# Engineering a minibinder against a helix-turn-helix transcriptional regulator

The target was a helix-turn-helix transcriptional regulator from Gammaproteobacteria.

Target sequence: MKTTYFAGIKIKGLRLENSLSLTKTAEILDITPSYLSLIENGKKQPSRKILAKAAKQFGVSIESFTESPQLLKDLEELTKDSDLSELITVFDTLIKNRS

Starting binder sequence: LLEQLERLARRYGHYVFMVAFYNRILERAAASGRPLSERQAGVLREYRRITREEDEATARELGLPSADDLHN

All structures and binding effects described here came from computation rather than measurement.

1. Against the target, the H14R/R24M/R28L mutant was predicted to perform better than the starting design. H14 had rested against target R98, whereas R14 formed backbone-mediated hydrogen bonds with target E17 and L94. M24 gave up the arginine's hydrogen bond to target T79 but laid a nonpolar chain against target L75 and T79. L28 lost the hydrogen bonds to the target backbone at T79 and S82 and only grazed L84 and L87. No single mutation could be credited, and all three were carried forward in the current lead.

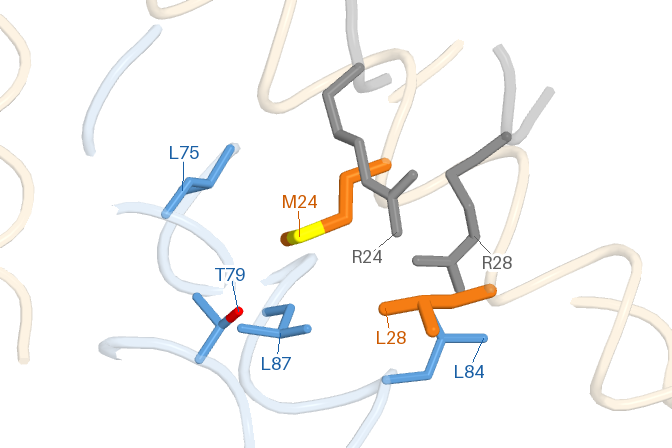
R24M and R28L near target L75, T79, L84 and L87, with the old binder laid onto the new pose, old side chains in gray, new ones in orange and target residues in blue. In every panel, a dashed line is a polar contact in that particular model; the text counts only contacts that most of the models share.

2. By the model's reckoning, V19R/A20I was a weaker binder than the current lead. R19 kept the valine's contact with target I9 but not M1, while I20 reached target F6 as well as L71. Elsewhere, binder R14 and Y15 lost their backbone hydrogen bonds to target E17. The larger side chains may have unsettled the start of the binder's second helix, and the pair was discarded.

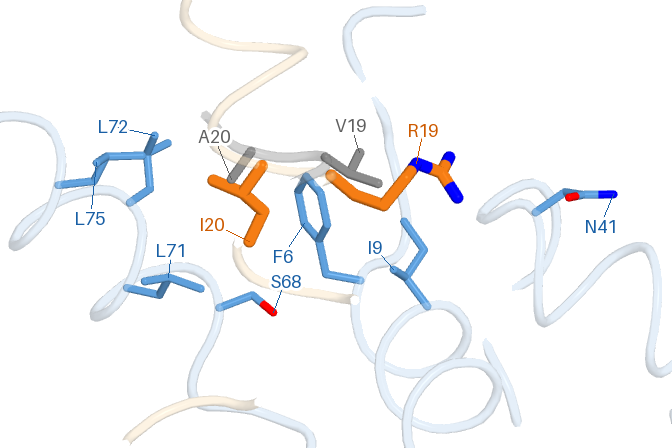
A20I and V19R among target residues including F6, I9 and L71.

3. In silico, Q40L/I50Q lowered affinity relative to the current lead. L40 touched target S85 in addition to I88, and binder position 50 only brushed target I95 with either side chain. Hydrogen bonds disappeared between binder Y15 and target E17, and between binder E61 and the target backbone at L22 and T23. Extra packing around target I88 apparently did not compensate, and neither mutation was kept.

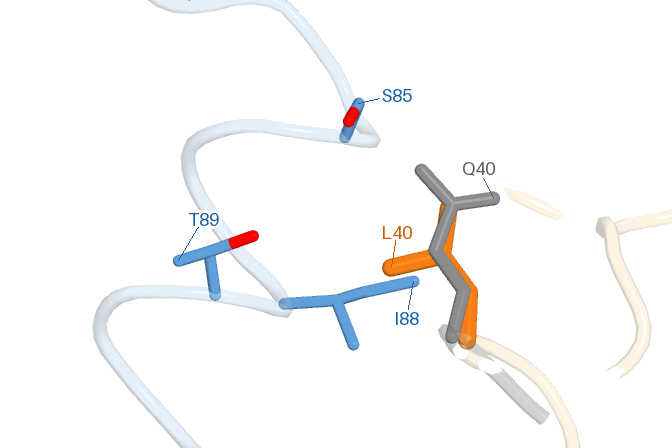
Q40L beside target S85, I88 and T89.

4. When introduced into the current lead, L28R/T51Q improved predicted binding. Where leucine had scarcely reached the target, the restored R28 made a salt bridge with target E76, hydrogen-bonded to the side chain and backbone of T79, and lay against L87. Binder position 51 had no persistent contact before or after. Arginine, able to span a nonpolar surface and reach polar partners beyond it, was thus the likelier contributor, though it was not tested alone. This mutant became the current lead.

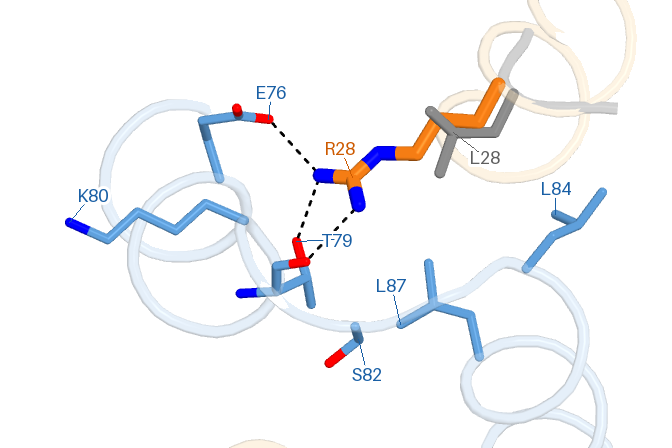
L28R with target E76, T79, L87 and their neighbours.

5. With R14Y/A29V included, the binder was expected to track the current lead closely. Y14 preserved the backbone-mediated bonds with target E17 and L94 and leaned on L94, but lost the arginine's bond to the backbone of target N97. V29 firmed up a marginal contact with target L84. Small gains and losses may have cancelled, and the current lead was retained.

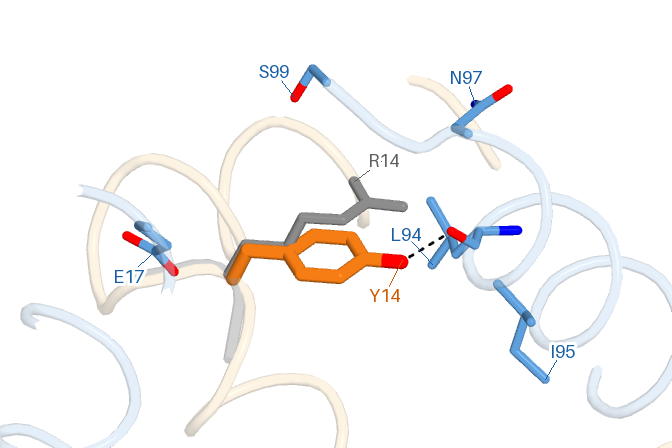
R14Y near target E17, L94 and N97.

6. Against the target, L1A/F17Y/F21I was predicted to perform far worse than the current lead. F21 had nestled among target L75, L87, F91 and L94, whereas the smaller I21 reached only L75 and F91. Y17 added a contact with target L94, but A1 let go of target E86, and binder L2 lost target T93 and L94. Poorer filling of this hydrophobic surface was a plausible cause, although the three effects could not be separated. The mutant was dropped.

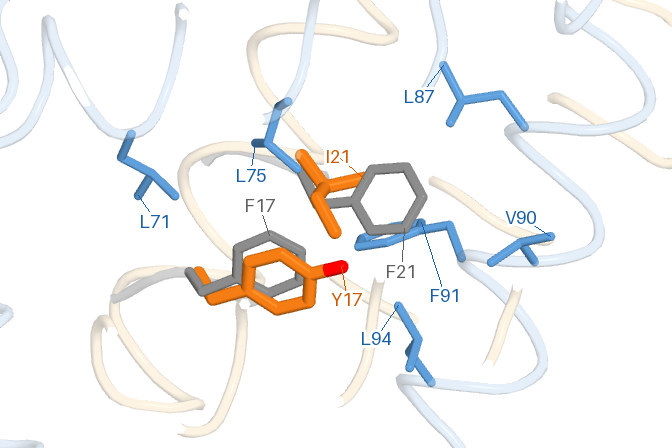
F21I and F17Y facing target L75, L87, F91 and L94.

7. The model rated N23Q/I25A a far weaker binder than the current lead. I25 had fitted against target L87, I88 and F91, while alanine merely skimmed L84. Q23, replacing an asparagine with no lasting contact, came only faintly within reach of target E40 and N41. The loss of hydrophobic bulk at position 25 seemed the likelier explanation, and both mutations were set aside.

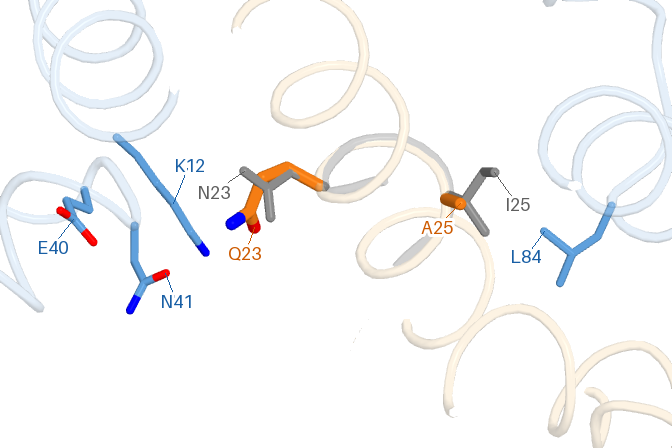
I25A and N23Q with target K12, E40, N41 and L84, the old binder superimposed on the new pose.

8. In silico, Y12F/R14F sharply lowered affinity compared with the current lead. Lacking the hydroxyl, F12 could not hydrogen-bond to target D74, and its backbone bond to target K10 also vanished. F14 rested against target R98 and made none of the arginine's bonds to E17, L94 and N97. Polar links were thus stripped from both sides of the turn between the binder's first two helices, which probably contributed to the decline. Neither change was retained.

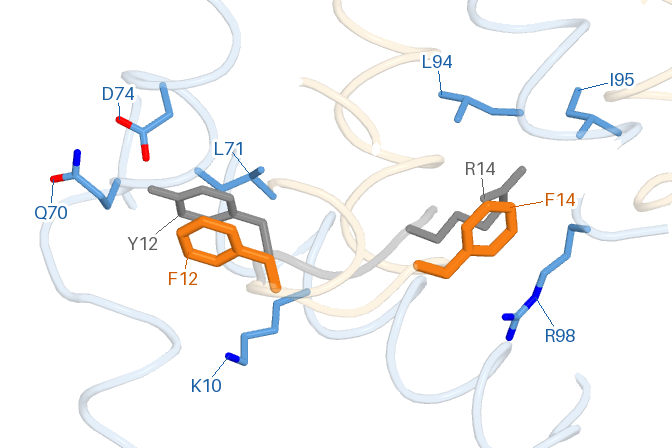
Y12F and R14F amid target K10, Q70, L71, D74, L94 and R98.

9. When introduced into the current lead, G13E/Q40H severely impaired modelled binding. Binder G13 sat in that same turn, and its replacement put a negative charge close to target E17. The neighbouring binder residues Y12, R14 and Y15 all lost backbone hydrogen bonds to the target. H40 gained a hydrogen bond to target S85, but repulsion or the loss of glycine's conformational freedom may have outweighed it. The mutant was rejected.

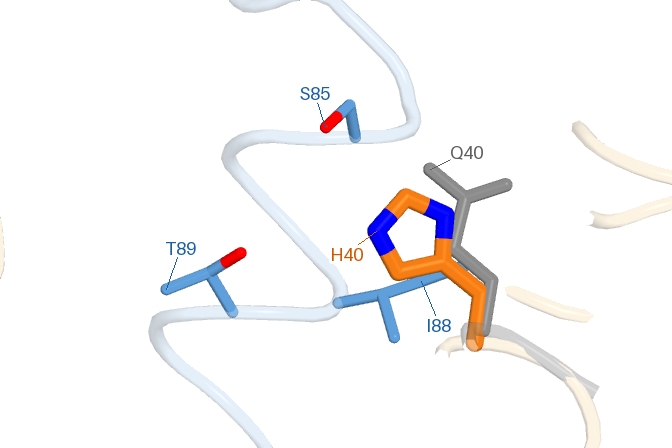
Q40H next to target S85, I88 and T89.

10. With R28P/Q40L included, the binder was expected to fall far short of the current lead. P28 lost all of the arginine's interactions with target E76, T79 and L87, while L40 stayed against target I88 as glutamine had. The binder also shifted on the target. Proline lacks the backbone amide hydrogen that a helix relies on, so it may have distorted the second helix as well. The pair was not kept.

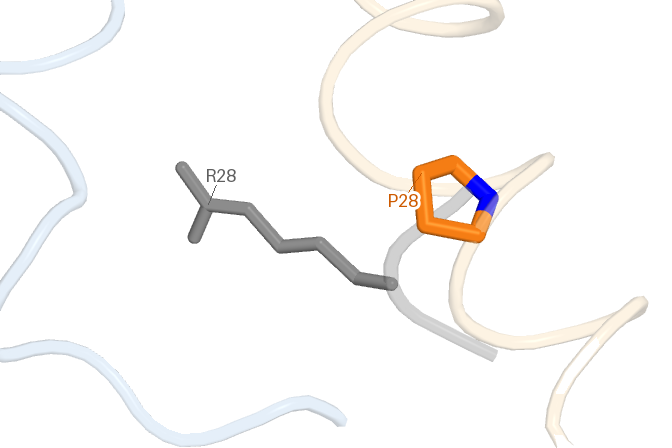
R28P, with the old binder overlaid on the new pose and no target residue near enough to be drawn.

11. Against the target, I25W/V43M performed far worse than the current lead in the prediction. W25 hydrogen-bonded to the backbone of target L84 and still touched L87 and I88, but lost F91. M43 kept the valine's partners, target I88 and D92. The binder settled into a different position, suggesting that tryptophan was too bulky where alanine had seemed too small. The current lead stood.

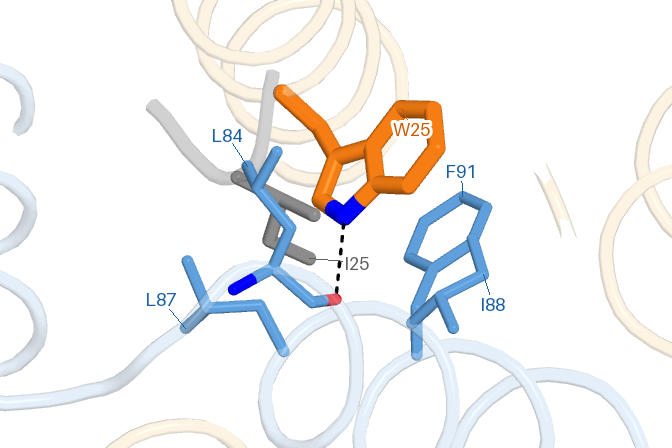
I25W against target L84, L87, I88 and F91.

12. By the model's reckoning, Y12F/Y15A was a much weaker binder than the current lead. F12 again lacked the hydrogen bonds to target D74 and K10. Y15 had stretched across target I9, K12, G13 and L16, whereas A15 touched only target G13 and E17, and binder V16 lost target F6 and I9. Removing the broad ring probably loosened the hold on this target helix, but its share of the effect was unknown. Both mutations were discarded.

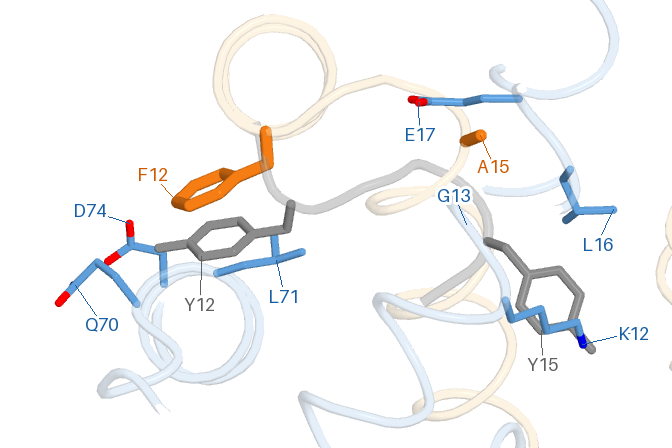
Y12F and Y15A with target K12, G13, L16, E17, Q70, L71 and D74.

13. In silico, F21A/R28P/L62G reduced affinity far below that of the current lead. A21 retained only target L87 from the phenylalanine's hydrophobic cluster, P28 had no stable contact, and G62 gave up target L22 and P33. The binder moved on the target. With side-chain contacts removed at separate sites and helix-disfavouring residues placed in two helices, any of the changes might have contributed. None was carried forward.

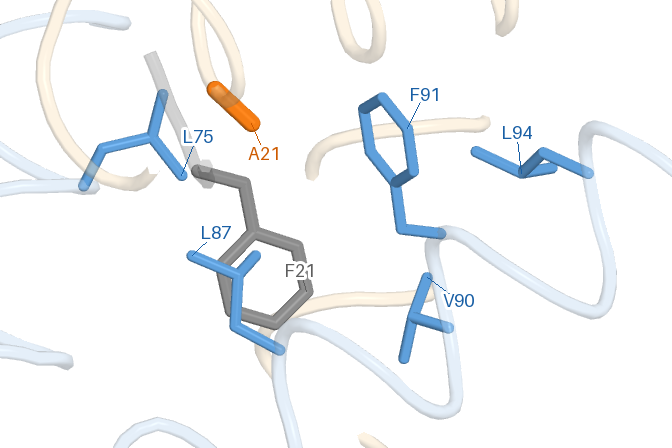
F21A opposite target L75, L87, V90, F91 and L94.

14. When introduced into the current lead, Y12F/E61D greatly impaired predicted binding. E61, on the binder's third helix, had hydrogen-bonded to the backbone of target L22 and T23 and to the T23 side chain. Aspartate has the same charge but is one methylene shorter, and it made no lasting contact, suggesting that reach mattered. Because F12 also lost the bonds to target D74 and K10, the cost could not be assigned to either mutation. The mutant was dropped.

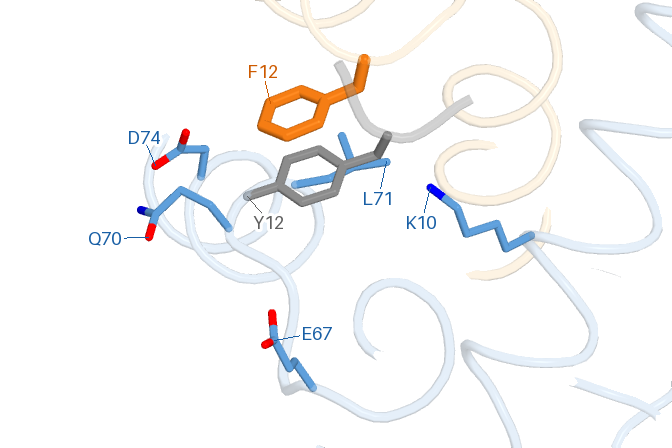
Y12F near target K10, E67, Q70, L71 and D74.

15. With F21Y/Y22L included, the binder was expected to underperform the current lead by a wide margin. Y21 gained a hydrogen bond to the backbone of target L87 but lost L75, and L22 touched target F91 as the tyrosine had. These modest changes did not explain so large a drop. Burying a hydroxyl among nonpolar residues, or losing the ring at binder position 22, might have been costly. Neither mutation was kept.

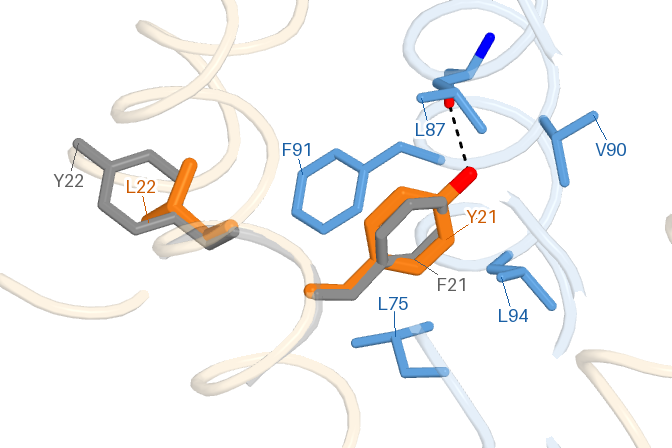
F21Y and Y22L beside target L75, L87, F91 and L94.

16. Against the target, V19K/T58D was predicted to perform better than the current lead. T58 had made only glancing contacts, whereas D58 formed salt bridges with target K12 and R15 and lay against L22, although it also approached the like-charged target E40. K19 kept the contact with target I9 and lost M1. Pairing an acid with the target's basic patch seemed the likelier source of the gain, but no mutant isolated it. Both mutations entered the current lead.

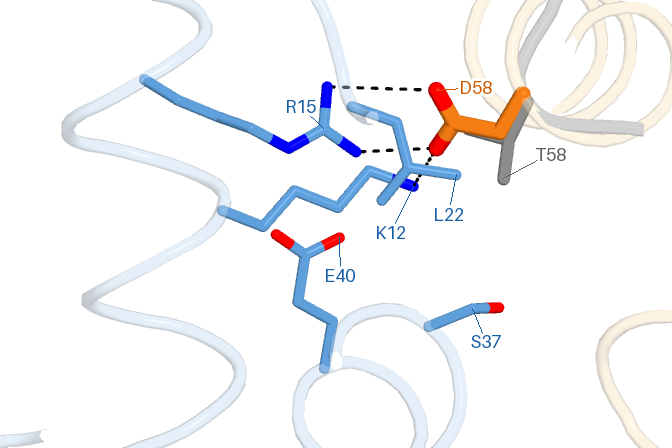
T58D among target K12, R15, L22, S37 and E40.

17. By the model's reckoning, R11K/Y12F was about as good a binder as the current lead. F12 lost the hydrogen bond to target D74, but this time kept the backbone bond to target K10 and the contact with E67. Unlike R11, which had no steady partner, K11 formed a salt bridge with target D74. Lysine may have stood in for the missing hydroxyl, or the earlier Y12F mutants may have suffered mainly from their accompanying mutations. The current lead was left unchanged.

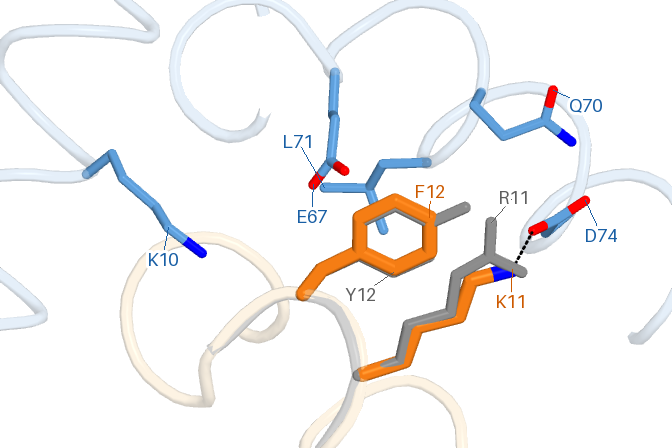
Y12F and R11K with target K10, E67, Q70, L71 and D74.

18. In silico, A20W/V43H/Y47F lowered affinity relative to the current lead. A20 had touched only target L71, while W20 also reached target M1, F6, I9 and L72 and hydrogen-bonded to S68. H43 added a hydrogen bond to target D92, and F47 kept the tyrosine's contacts with target F91 and I95. Although binder V16 lost target K10 and binder M24 lost target L87, the contacts offered no clear reason for the decline. The mutant was rejected.

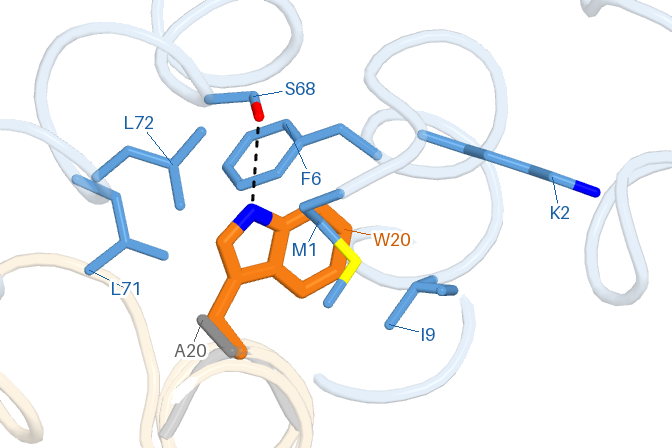
A20W surrounded by target M1, F6, I9, S68, L71 and L72.

The best design overall was mutant 16, which was predicted to bind far better than the starting design, with a confidently modelled interface. It carried H14R/V19K/R24M/T51Q/T58D, position 28 having returned to arginine.

Final binder sequence: LLEQLERLARRYGRYVFMKAFYNMILERAAASGRPLSERQAGVLREYRRIQREEDEADARELGLPSADDLHN

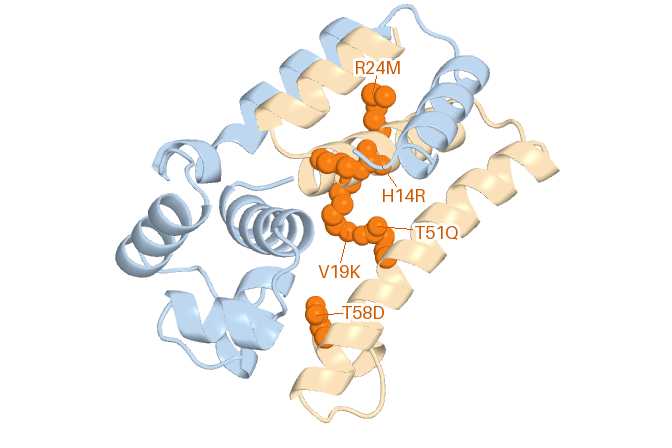
The whole final complex, with the target in pale blue, the binder in pale orange and side chains that differ from the start as orange spheres.

Because mutations were always made in groups, the preferences of individual positions remained inferences. The predictions favored a closely fitted hydrophobic centre, with binder F21 and I25 against the target surface formed by L75, L87, I88, F91 and L94, and binder M24 alongside. On the target helix bearing I9 and L16, they favored a broad aromatic side chain at binder position 15. They also favored an undisturbed turn at binder G13, flanked by backbone hydrogen bonds to target K10 and E17, with arginine or tyrosine serving at binder position 14.

Around this centre, the predictions favored polar groups of suitable charge and reach: binder R28 for target E76 and T79, binder D58 for target K12 and R15, binder E61 for target L22 and T23, and binder Y12 or possibly K11 for target D74. They disfavored mutants that shrank or added a hydroxyl to binder F21, made I25 much smaller or larger, enlarged A20, shortened E61, replaced Q40, put proline in the second helix or brought an acid close to target E17. Added contacts alone were no guarantee of better predicted binding.